# Antibody mutations at the surface of a sigma factor domain

The target is an RNA polymerase sigma factor 70 region 4 type 2 domain-containing protein from Sphingomonadaceae.

Target sequence: MTGIDEDPDRIRAAVAALPEPMRSVFRLHSADGLDYPTIGNRLGISVCEVERQLAAAIVEIGRTLSNAPDG

Starting antibody Fv, each chain numbered sequentially: VH: EVQLVQSGAEVKKPGESLKISCKGSGYTLIFSWIGWVRQMPGKGLEWMGIIQLFFEGTRYSPSFQGQVTISADKSITTAYLQWSSLKASDTAMYYCARANAVSRTGYDYWGQGTLVTVSS VL: DIVMTQTPLSSPVTLGQPASISCRSSQSLLLFADSSALSWLQQRPGQPPRLLIYKASNRFSGVPDRFSGSGAGTDFTLKISRVEAEDVGVYYCMQLYRLPGTFGGGTKVEIK

Predicted structure:
């Protein structure tokens, strides 16, 4: 099954479980398609922080979807 | 290995509709974006827009906003580019390309291209 | 919109000699940790583009080490230390830092 590796409901739940500001950054980027500078302006944070938060969100989603318990 | 396979070449008349596809494999859907890029004969690259395949965040170049529709079918990892009414000036090579969500600083993998010829 | 200005438009080079291509962005592309959101693409005749360099200076997988990128912020350079016949093609810089994404106008590298 190419291209869909995870249950869509598990994916949505993993995103919903993100702490702020990771969740807002990830949604603005992935669901709204905004670039880093626009996200930064909207959330009142630097582009550097947007980049950091997006990377952290991706790591956290990946951890959640592997079913690894939080250690 | 990431692969992007585009639908085949098209020969169309002005006024006809068209939907071309870009099927991906070998990457994580939720962290990947697909961009569409036009290259007119003998010309450079033009960015048309980008879509996130799972969450469907979509952005267009102002030059193409309202001219095309970018969409996706996440169940088959496929992005689409579509015209409701083709013009002769739409004759071009169309590429899809993948961007990684973490950086989204460029396109690391490219499709083979779809040649669209629109002539009366 | 961020304008990407490439020079030269054409770079005829003798086989085995170096080539250097410049790209200037109208706004800073600076990212975290001294990286910049600038990519270099190669398009060989009749082929789709392929990624050479990402984040200004990082070679993509499978790209020979004769290709190097440098620069930060607004001024970037792609260098080919010794041009080979397979390096003929058009080179583009590009950015997706601020949408819409934009490409440079391209630099044609050819053997003279």
């Amino acid at each position: 099954m190419t291209g869909i590796d995870e249950d869509p409901d598990r994916i949505r739940a993993a995103v919903a479980a993100l702490p702020e500001p990771m969740r807002s950054v990830f949604r603005l980027h992935s669901a709204d398609g905004l670039d880093y500078p626009t996200i930064g302006n909207r959330l009142g944070i630097s582009v550097c922080e947007v980049e950091r938060q997006l990377a952290a969100a991706i790591v956290e989603i990946g951890r959640t979807l592997s079913n690894a318990p939080d250690g | 290995e990431v692969q992007l396979v585009q639908s085949g070449a098209e020969v169309k008349k002005p006024g006809e509709s068209l939907k071309i596809s870009c099927k991906g494999s070998g990457y994580t859907l939720i962290f990947s974006w697909i961009g569409w890029v036009r290259q007119m004969p003998g010309k450079g690259l033009e960015w048309m827009g980008i879509i996130q395949l799972f969450f469907e965040g979509t952005r267009y170049s102002p030059s193409f906003q309202g001219q095309v529709t970018i969409s996706a079918d996440k169940s088959i990892t496929t992005a689409y580019l579509q015209w409701s009414s083709l013009k002769a000036s739409d004759t071009a090579m169309y590429y899809c390309a993948r961007a990684n969500a973490v950086s989204r600083t460029g396109y690391d993998y490219w499709g083979q291209g779809t040649l669209v010829t629109v002539s009366s | 919109d961020i304008v990407m200005t490439q020079t030269p438009l054409s770079s005829p080079v003798t086989l085995g000699q170096p080539a250097s291509i410049s790209c200037r962005s109208s706004q800073s592309l600076l990212l975290f940790a001294d990286s910049s959101a600038l990519s270099w693409l190669q398009q060989r005749p009749g082929q789709p583009p392929r990624l050479l360099i990402y984040k200004a200076s990082n070679r993509f997988s499978g790209v020979p080490d004769r290709f190097s990128g440098s620069g930060a912020g607004t001024d970037f350079t792609l260098k080919i230390s010794r041009v080979e016949a397979e390096d003929v093609g058009v080179y583009y810089c590009m950015q997706l830092y601020r949408l819409p994404g934009t490409f440079g106008g391209g630099t044609k590298v050819e053997i003279k």

All structures and changes in binding described here are computed predictions, not measurements.

## The heavy-chain H1 and H2 loops and light-chain L1

Round 1. What do heavy-chain Gly57→Val and light-chain Leu30→Ala do together?

Result: Predicted affinity rises, and this variant becomes the running best. Heavy-chain Gly57 forms backbone hydrogen bonds with target Ser30 and Ala31, whereas valine lays a side chain against target Ala31, Asp32 and Gly33. Light-chain Leu30 has no steady contact, and alanine only grazes target Val47. The valine's packing may explain the gain, but neither mutation is tested alone.

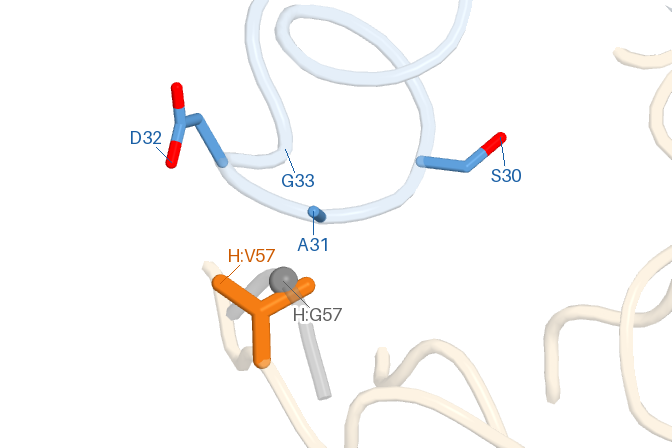
Heavy-chain Gly57→Val, with the old residue gray, the new one orange and target Ser30, Ala31, Asp32 and Gly33 blue. These views use one predicted model apiece and draw its polar contacts as dashes; the text goes by what most predictions agree on, which may be fewer bonds.

Round 2. How does heavy-chain Leu29→Ser fare?

Result: It gives a better predicted binder and is carried forward. Leucine rests against target Asp5 and bonds to it through the backbone. Serine hydrogen-bonds to target Glu6 through both backbone and side chain. A polar residue probably suits this acidic stretch better than a greasy one.

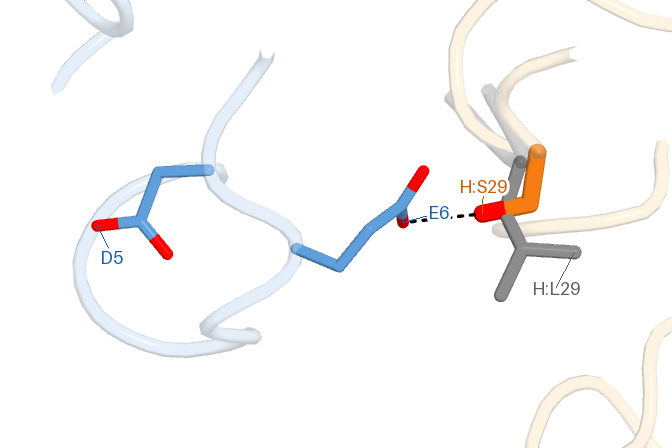
Heavy-chain Leu29→Ser beside target Asp5 and Glu6.

Round 3. What follows from heavy-chain Ser29→Asn and Phe31→Leu?

Result: The pair ranks lower and is dropped. Asparagine keeps serine's bonds to target Glu6. Phenylalanine reaches target Ile4, Ile58 and Ile61, but leucine retains only Ile58, so reduced hydrophobic packing is the likelier cause.

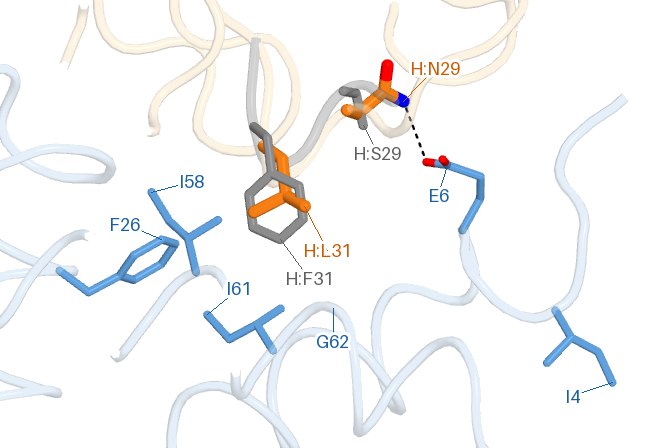
Heavy-chain Ser29→Asn and Phe31→Leu with target Ile4, Glu6, Phe26, Ile58, Ile61 and Gly62.

Round 4. What about heavy-chain Phe55→Tyr with light-chain Phe32→Ser?

Result: The combination is predicted to boost binding and becomes the running best. Tyrosine stays against target Ser30 and Ala31 but leaves Phe26. Serine keeps the contact with target Cys48 and gives up Glu51 and Arg52, while neighboring light-chain Leu31 gains a backbone hydrogen bond with Cys48. The smaller residue may let L1 settle against the helix, though the credit cannot be divided between the mutations.

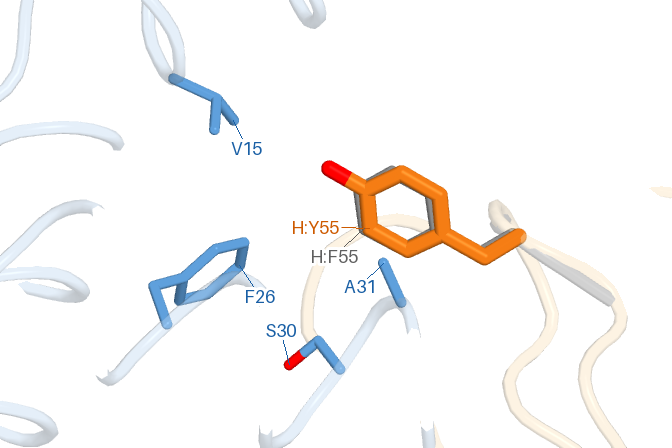
Heavy-chain Phe55→Tyr near target Val15, Phe26, Ser30 and Ala31.

Round 5. How do heavy-chain Phe31→Leu and Tyr55→Leu affect the design?

Result: Predicted affinity falls steeply, so the running best stands. Leucine at 31 touches target Ile58 and Ile61 but loses the ring's contacts with Phe26 and Gly62. Leucine at 55 meets target Ser30 and Ala31, as tyrosine does. Poorer filling of the hydrophobic patch again seems likely, although the second mutation may add to the loss.

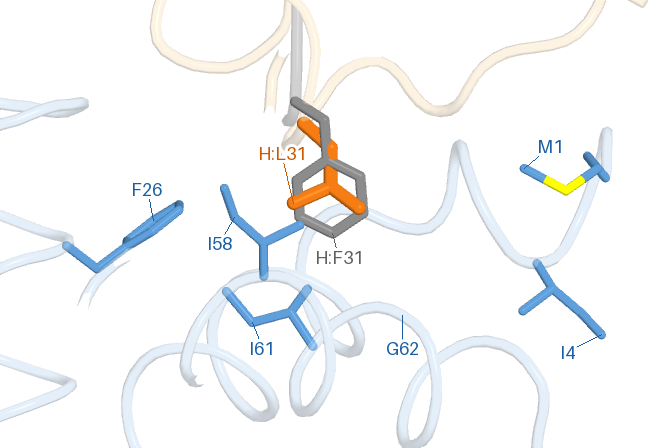
Heavy-chain Phe31→Leu among target Met1, Ile4, Phe26, Ile58, Ile61 and Gly62.

Round 6. What happens with heavy-chain Trp33→Leu and light-chain Ser32→Trp?

Result: Together they are expected to hurt, and neither is kept. Heavy-chain Trp33 covers target His29, Ser30 and Gly33, while leucine just brushes His29. The new light-chain tryptophan keeps target Cys48 and adds packing and hydrogen bonds with Glu51. However, light-chain Leu31 loses its backbone bond to Cys48, and heavy-chain Phe31 loses target Phe26. This round alone cannot separate the two mutations.

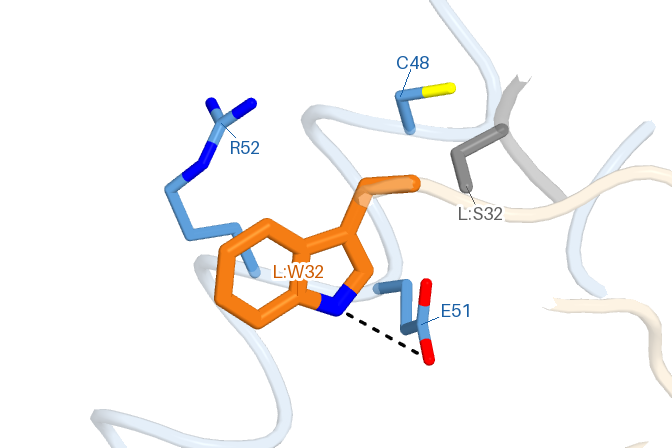
Light-chain Ser32→Trp beside target Cys48, Glu51 and Arg52.

Round 7. Where do heavy-chain Gln52→Ser and Arg59→Tyr leave the design?

Result: It is a far poorer predicted binder and is set aside. In the running best, glutamine sits against target Ser30, and arginine lies against target Gly33 and hydrogen-bonds to its backbone. The variant cannot be placed reliably on the target, so there are no new contacts to explain the drop.

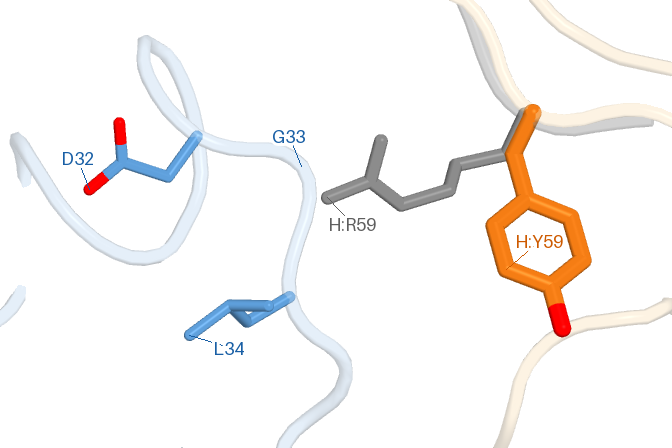
Heavy-chain Arg59→Tyr, with the variant overlaid on the earlier design's pose, near target Asp32, Gly33 and Leu34.

## The H3 and L3 loops

Round 8. What does heavy-chain Ser103→His do?

Result: Predicted affinity is about unchanged, and serine stays. Serine only skims target Tyr36 and histidine finds no lasting partner, which suggests that this position contributes little.

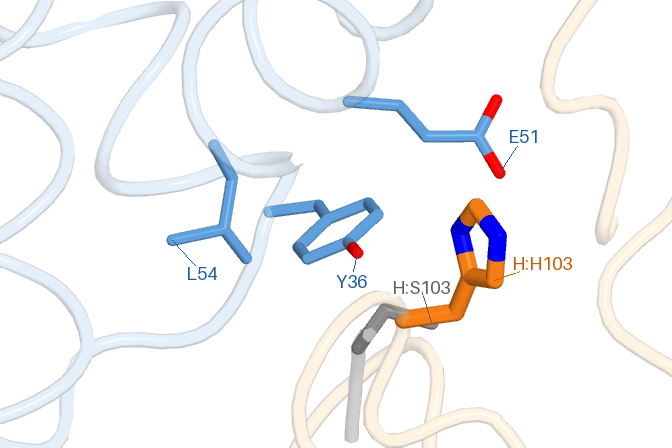
Heavy-chain Ser103→His with target Tyr36, Glu51 and Leu54.

Round 9. How does light-chain Tyr97→Val compare?

Result: It is predicted to diminish binding, so tyrosine remains. The ring lies against target Pro37 and Val47, whereas valine meets Tyr36 instead. Heavy-chain Phe31 also loses target Phe26. Valine is probably too short to span the surface that tyrosine covers.

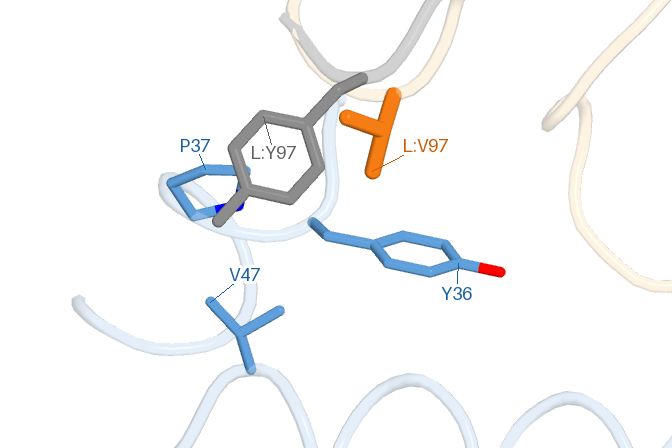
Light-chain Tyr97→Val near target Tyr36, Pro37 and Val47.

## Across the heavy-chain loops and L3

Round 10. What comes of heavy-chain Tyr27→Ala and Ser29→Lys?

Result: The variant ranks about level with the running best and is not adopted. Position 27 trades a faint contact with target Glu6 for one with Asp5. Lysine replaces serine's bonds to Glu6 with packing and hydrogen bonds at Asp5. This acidic stretch seems to accept more than one polar arrangement.

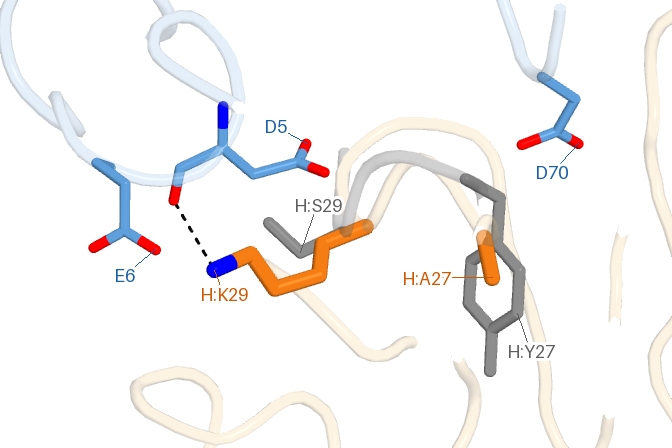
Heavy-chain Tyr27→Ala and Ser29→Lys with target Asp5, Glu6 and Asp70.

Round 11. What is the effect of heavy-chain Ser103→Val?

Result: It is expected neither to help nor to hurt, and the running best stands. Valine gives up serine's light touch on target Tyr36 and, like histidine, makes no steady contact.

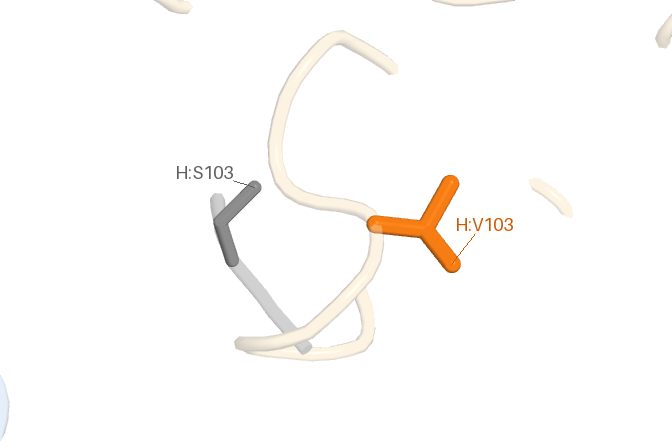
Heavy-chain Ser103→Val, with the old binder overlaid on the new pose and no target residue close enough to draw.

Round 12. How does heavy-chain Trp33→Leu fare alone?

Result: Predicted affinity holds roughly steady, and tryptophan is retained. Packing against target His29, Ser30 and Gly33 shrinks to a glancing contact with His29, so the contacts do not explain this tolerance. The loss in round 6 therefore probably comes from light-chain Ser32→Trp or from the combination.

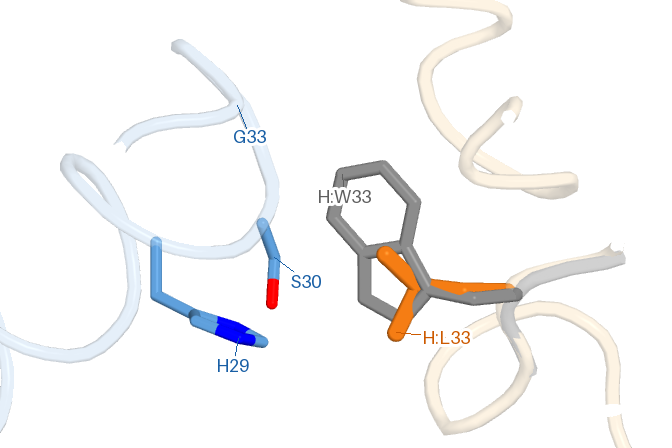
Heavy-chain Trp33→Leu beside target His29, Ser30 and Gly33.

Round 13. What about heavy-chain Thr28→Ser with light-chain Leu99→Met?

Result: The pair ranks about the same and is not carried forward. Threonine scarcely reaches target Glu6, while serine hydrogen-bonds to it and touches Ile4, without evident benefit. Methionine keeps leucine's hydrogen bond to target Asp35, which uses the antibody backbone and so may depend little on the side chain.

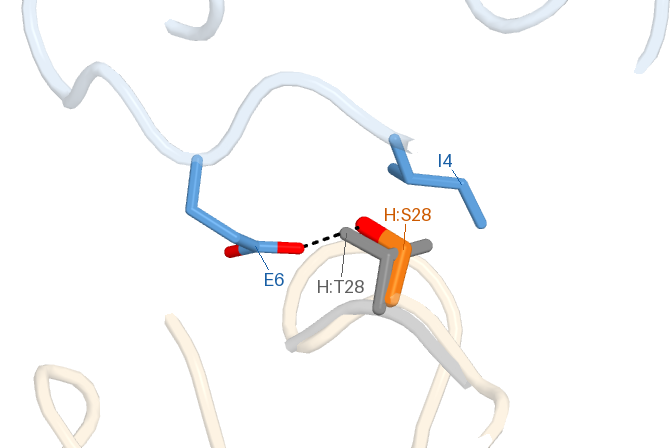
Heavy-chain Thr28→Ser near target Ile4 and Glu6.

Round 14. What happens with heavy-chain Arg59→Lys?

Result: It gives a comparable predicted binder, and arginine stays. Lysine still rests on target Gly33, and the hydrogen bond shifts from the backbone of Gly33 to that of Asp32. Either long, positively charged donor appears to suit this loop's backbone oxygens.

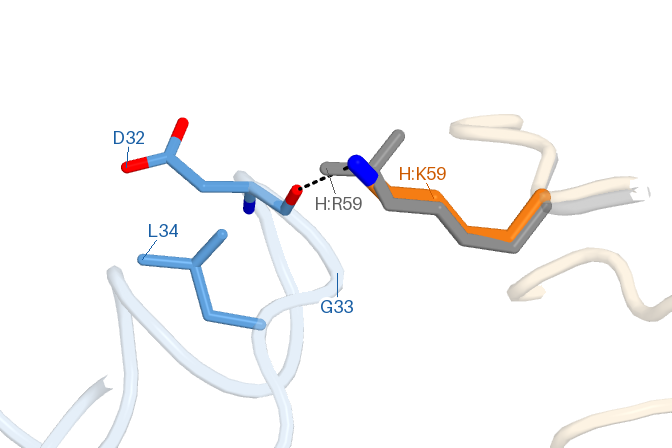
Heavy-chain Arg59→Lys beside target Asp32, Gly33 and Leu34.

Round 15. What do heavy-chain Thr28→Tyr and Phe54→Met do together?

Result: Predicted affinity falls, and both are dropped. Position 28 exchanges a marginal contact with target Glu6 for equally faint ones with Thr2, Gly3 and Ile4. Phenylalanine spans target Pro8, Ile11 and Arg12, while methionine holds only Ile11. Losing the broad ring is a plausible cause, though it is not isolated.

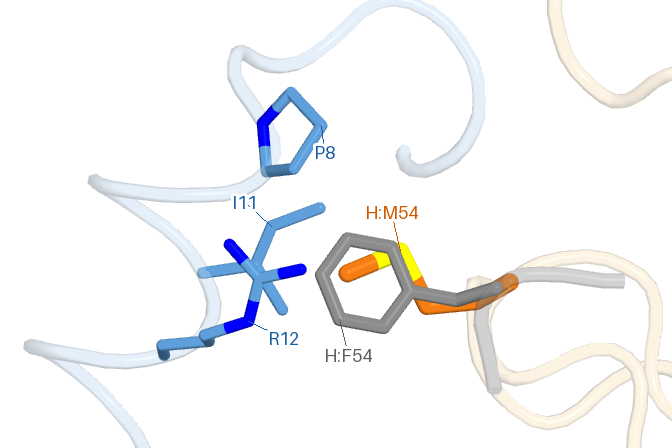
Heavy-chain Phe54→Met with target Pro8, Ile11 and Arg12.

## The whole interface

The overall best is the design from round 4, a far better predicted binder than the start, with a confidently modelled interface. It carries heavy-chain Leu29→Ser, Phe55→Tyr and Gly57→Val, and light-chain Leu30→Ala and Phe32→Ser.

Final sequence: VH: EVQLVQSGAEVKKPGESLKISCKGSGYTSIFSWIGWVRQMPGKGLEWMGIIQLFYEVTRYSPSFQGQVTISADKSITTAYLQWSSLKASDTAMYYCARANAVSRTGYDYWGQGTLVTVSS VL: DIVMTQTPLSSPVTLGQPASISCRSSQSLALSADSSALSWLQQRPGQPPRLLIYKASNRFSGVPDRFSGSGAGTDFTLKISRVEAEDVGVYYCMQLYRLPGTFGGGTKVEIK

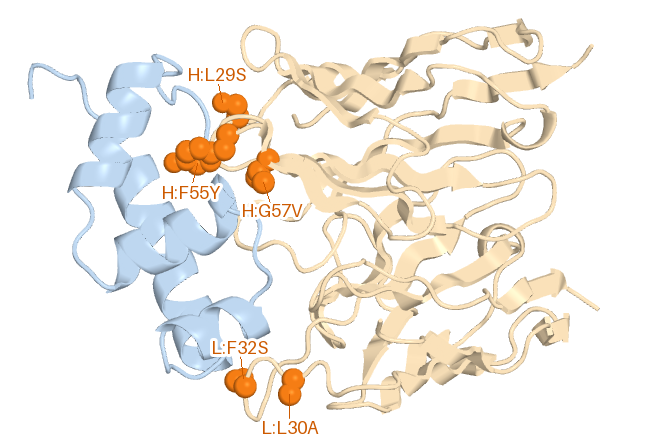
The final complex, with the target pale blue, the antibody pale orange and side chains that differ from the start as orange spheres.

The predictions favor aromatic rings on the target's hydrophobic helix surfaces: light-chain Tyr97 on target Pro37 and Val47, heavy-chain Phe31 on target Phe26, Ile58 and Ile61, and heavy-chain Phe54 on target Pro8 and Ile11. Only Tyr97 is tested alone.

They also favor a polar residue at heavy-chain 29, facing target Asp5 and Glu6, and accept arginine or lysine at heavy-chain 59. Paired mutations support heavy-chain Tyr55 and Val57 near target Ala31, and small residues at light-chain 30 and 32 near target Val47 and Cys48. Heavy-chain 103 tolerates both replacements tried, and heavy-chain 33 accepts leucine, so not every contacting ring appears essential.

The predictions argue against replacing the rings at light-chain 97 or heavy-chain 31 and 54 with smaller, nonaromatic side chains, and against combining heavy-chain Gln52→Ser with Arg59→Tyr. More tentatively, they disfavor a bulky residue at light-chain 32, even one that adds hydrogen bonds.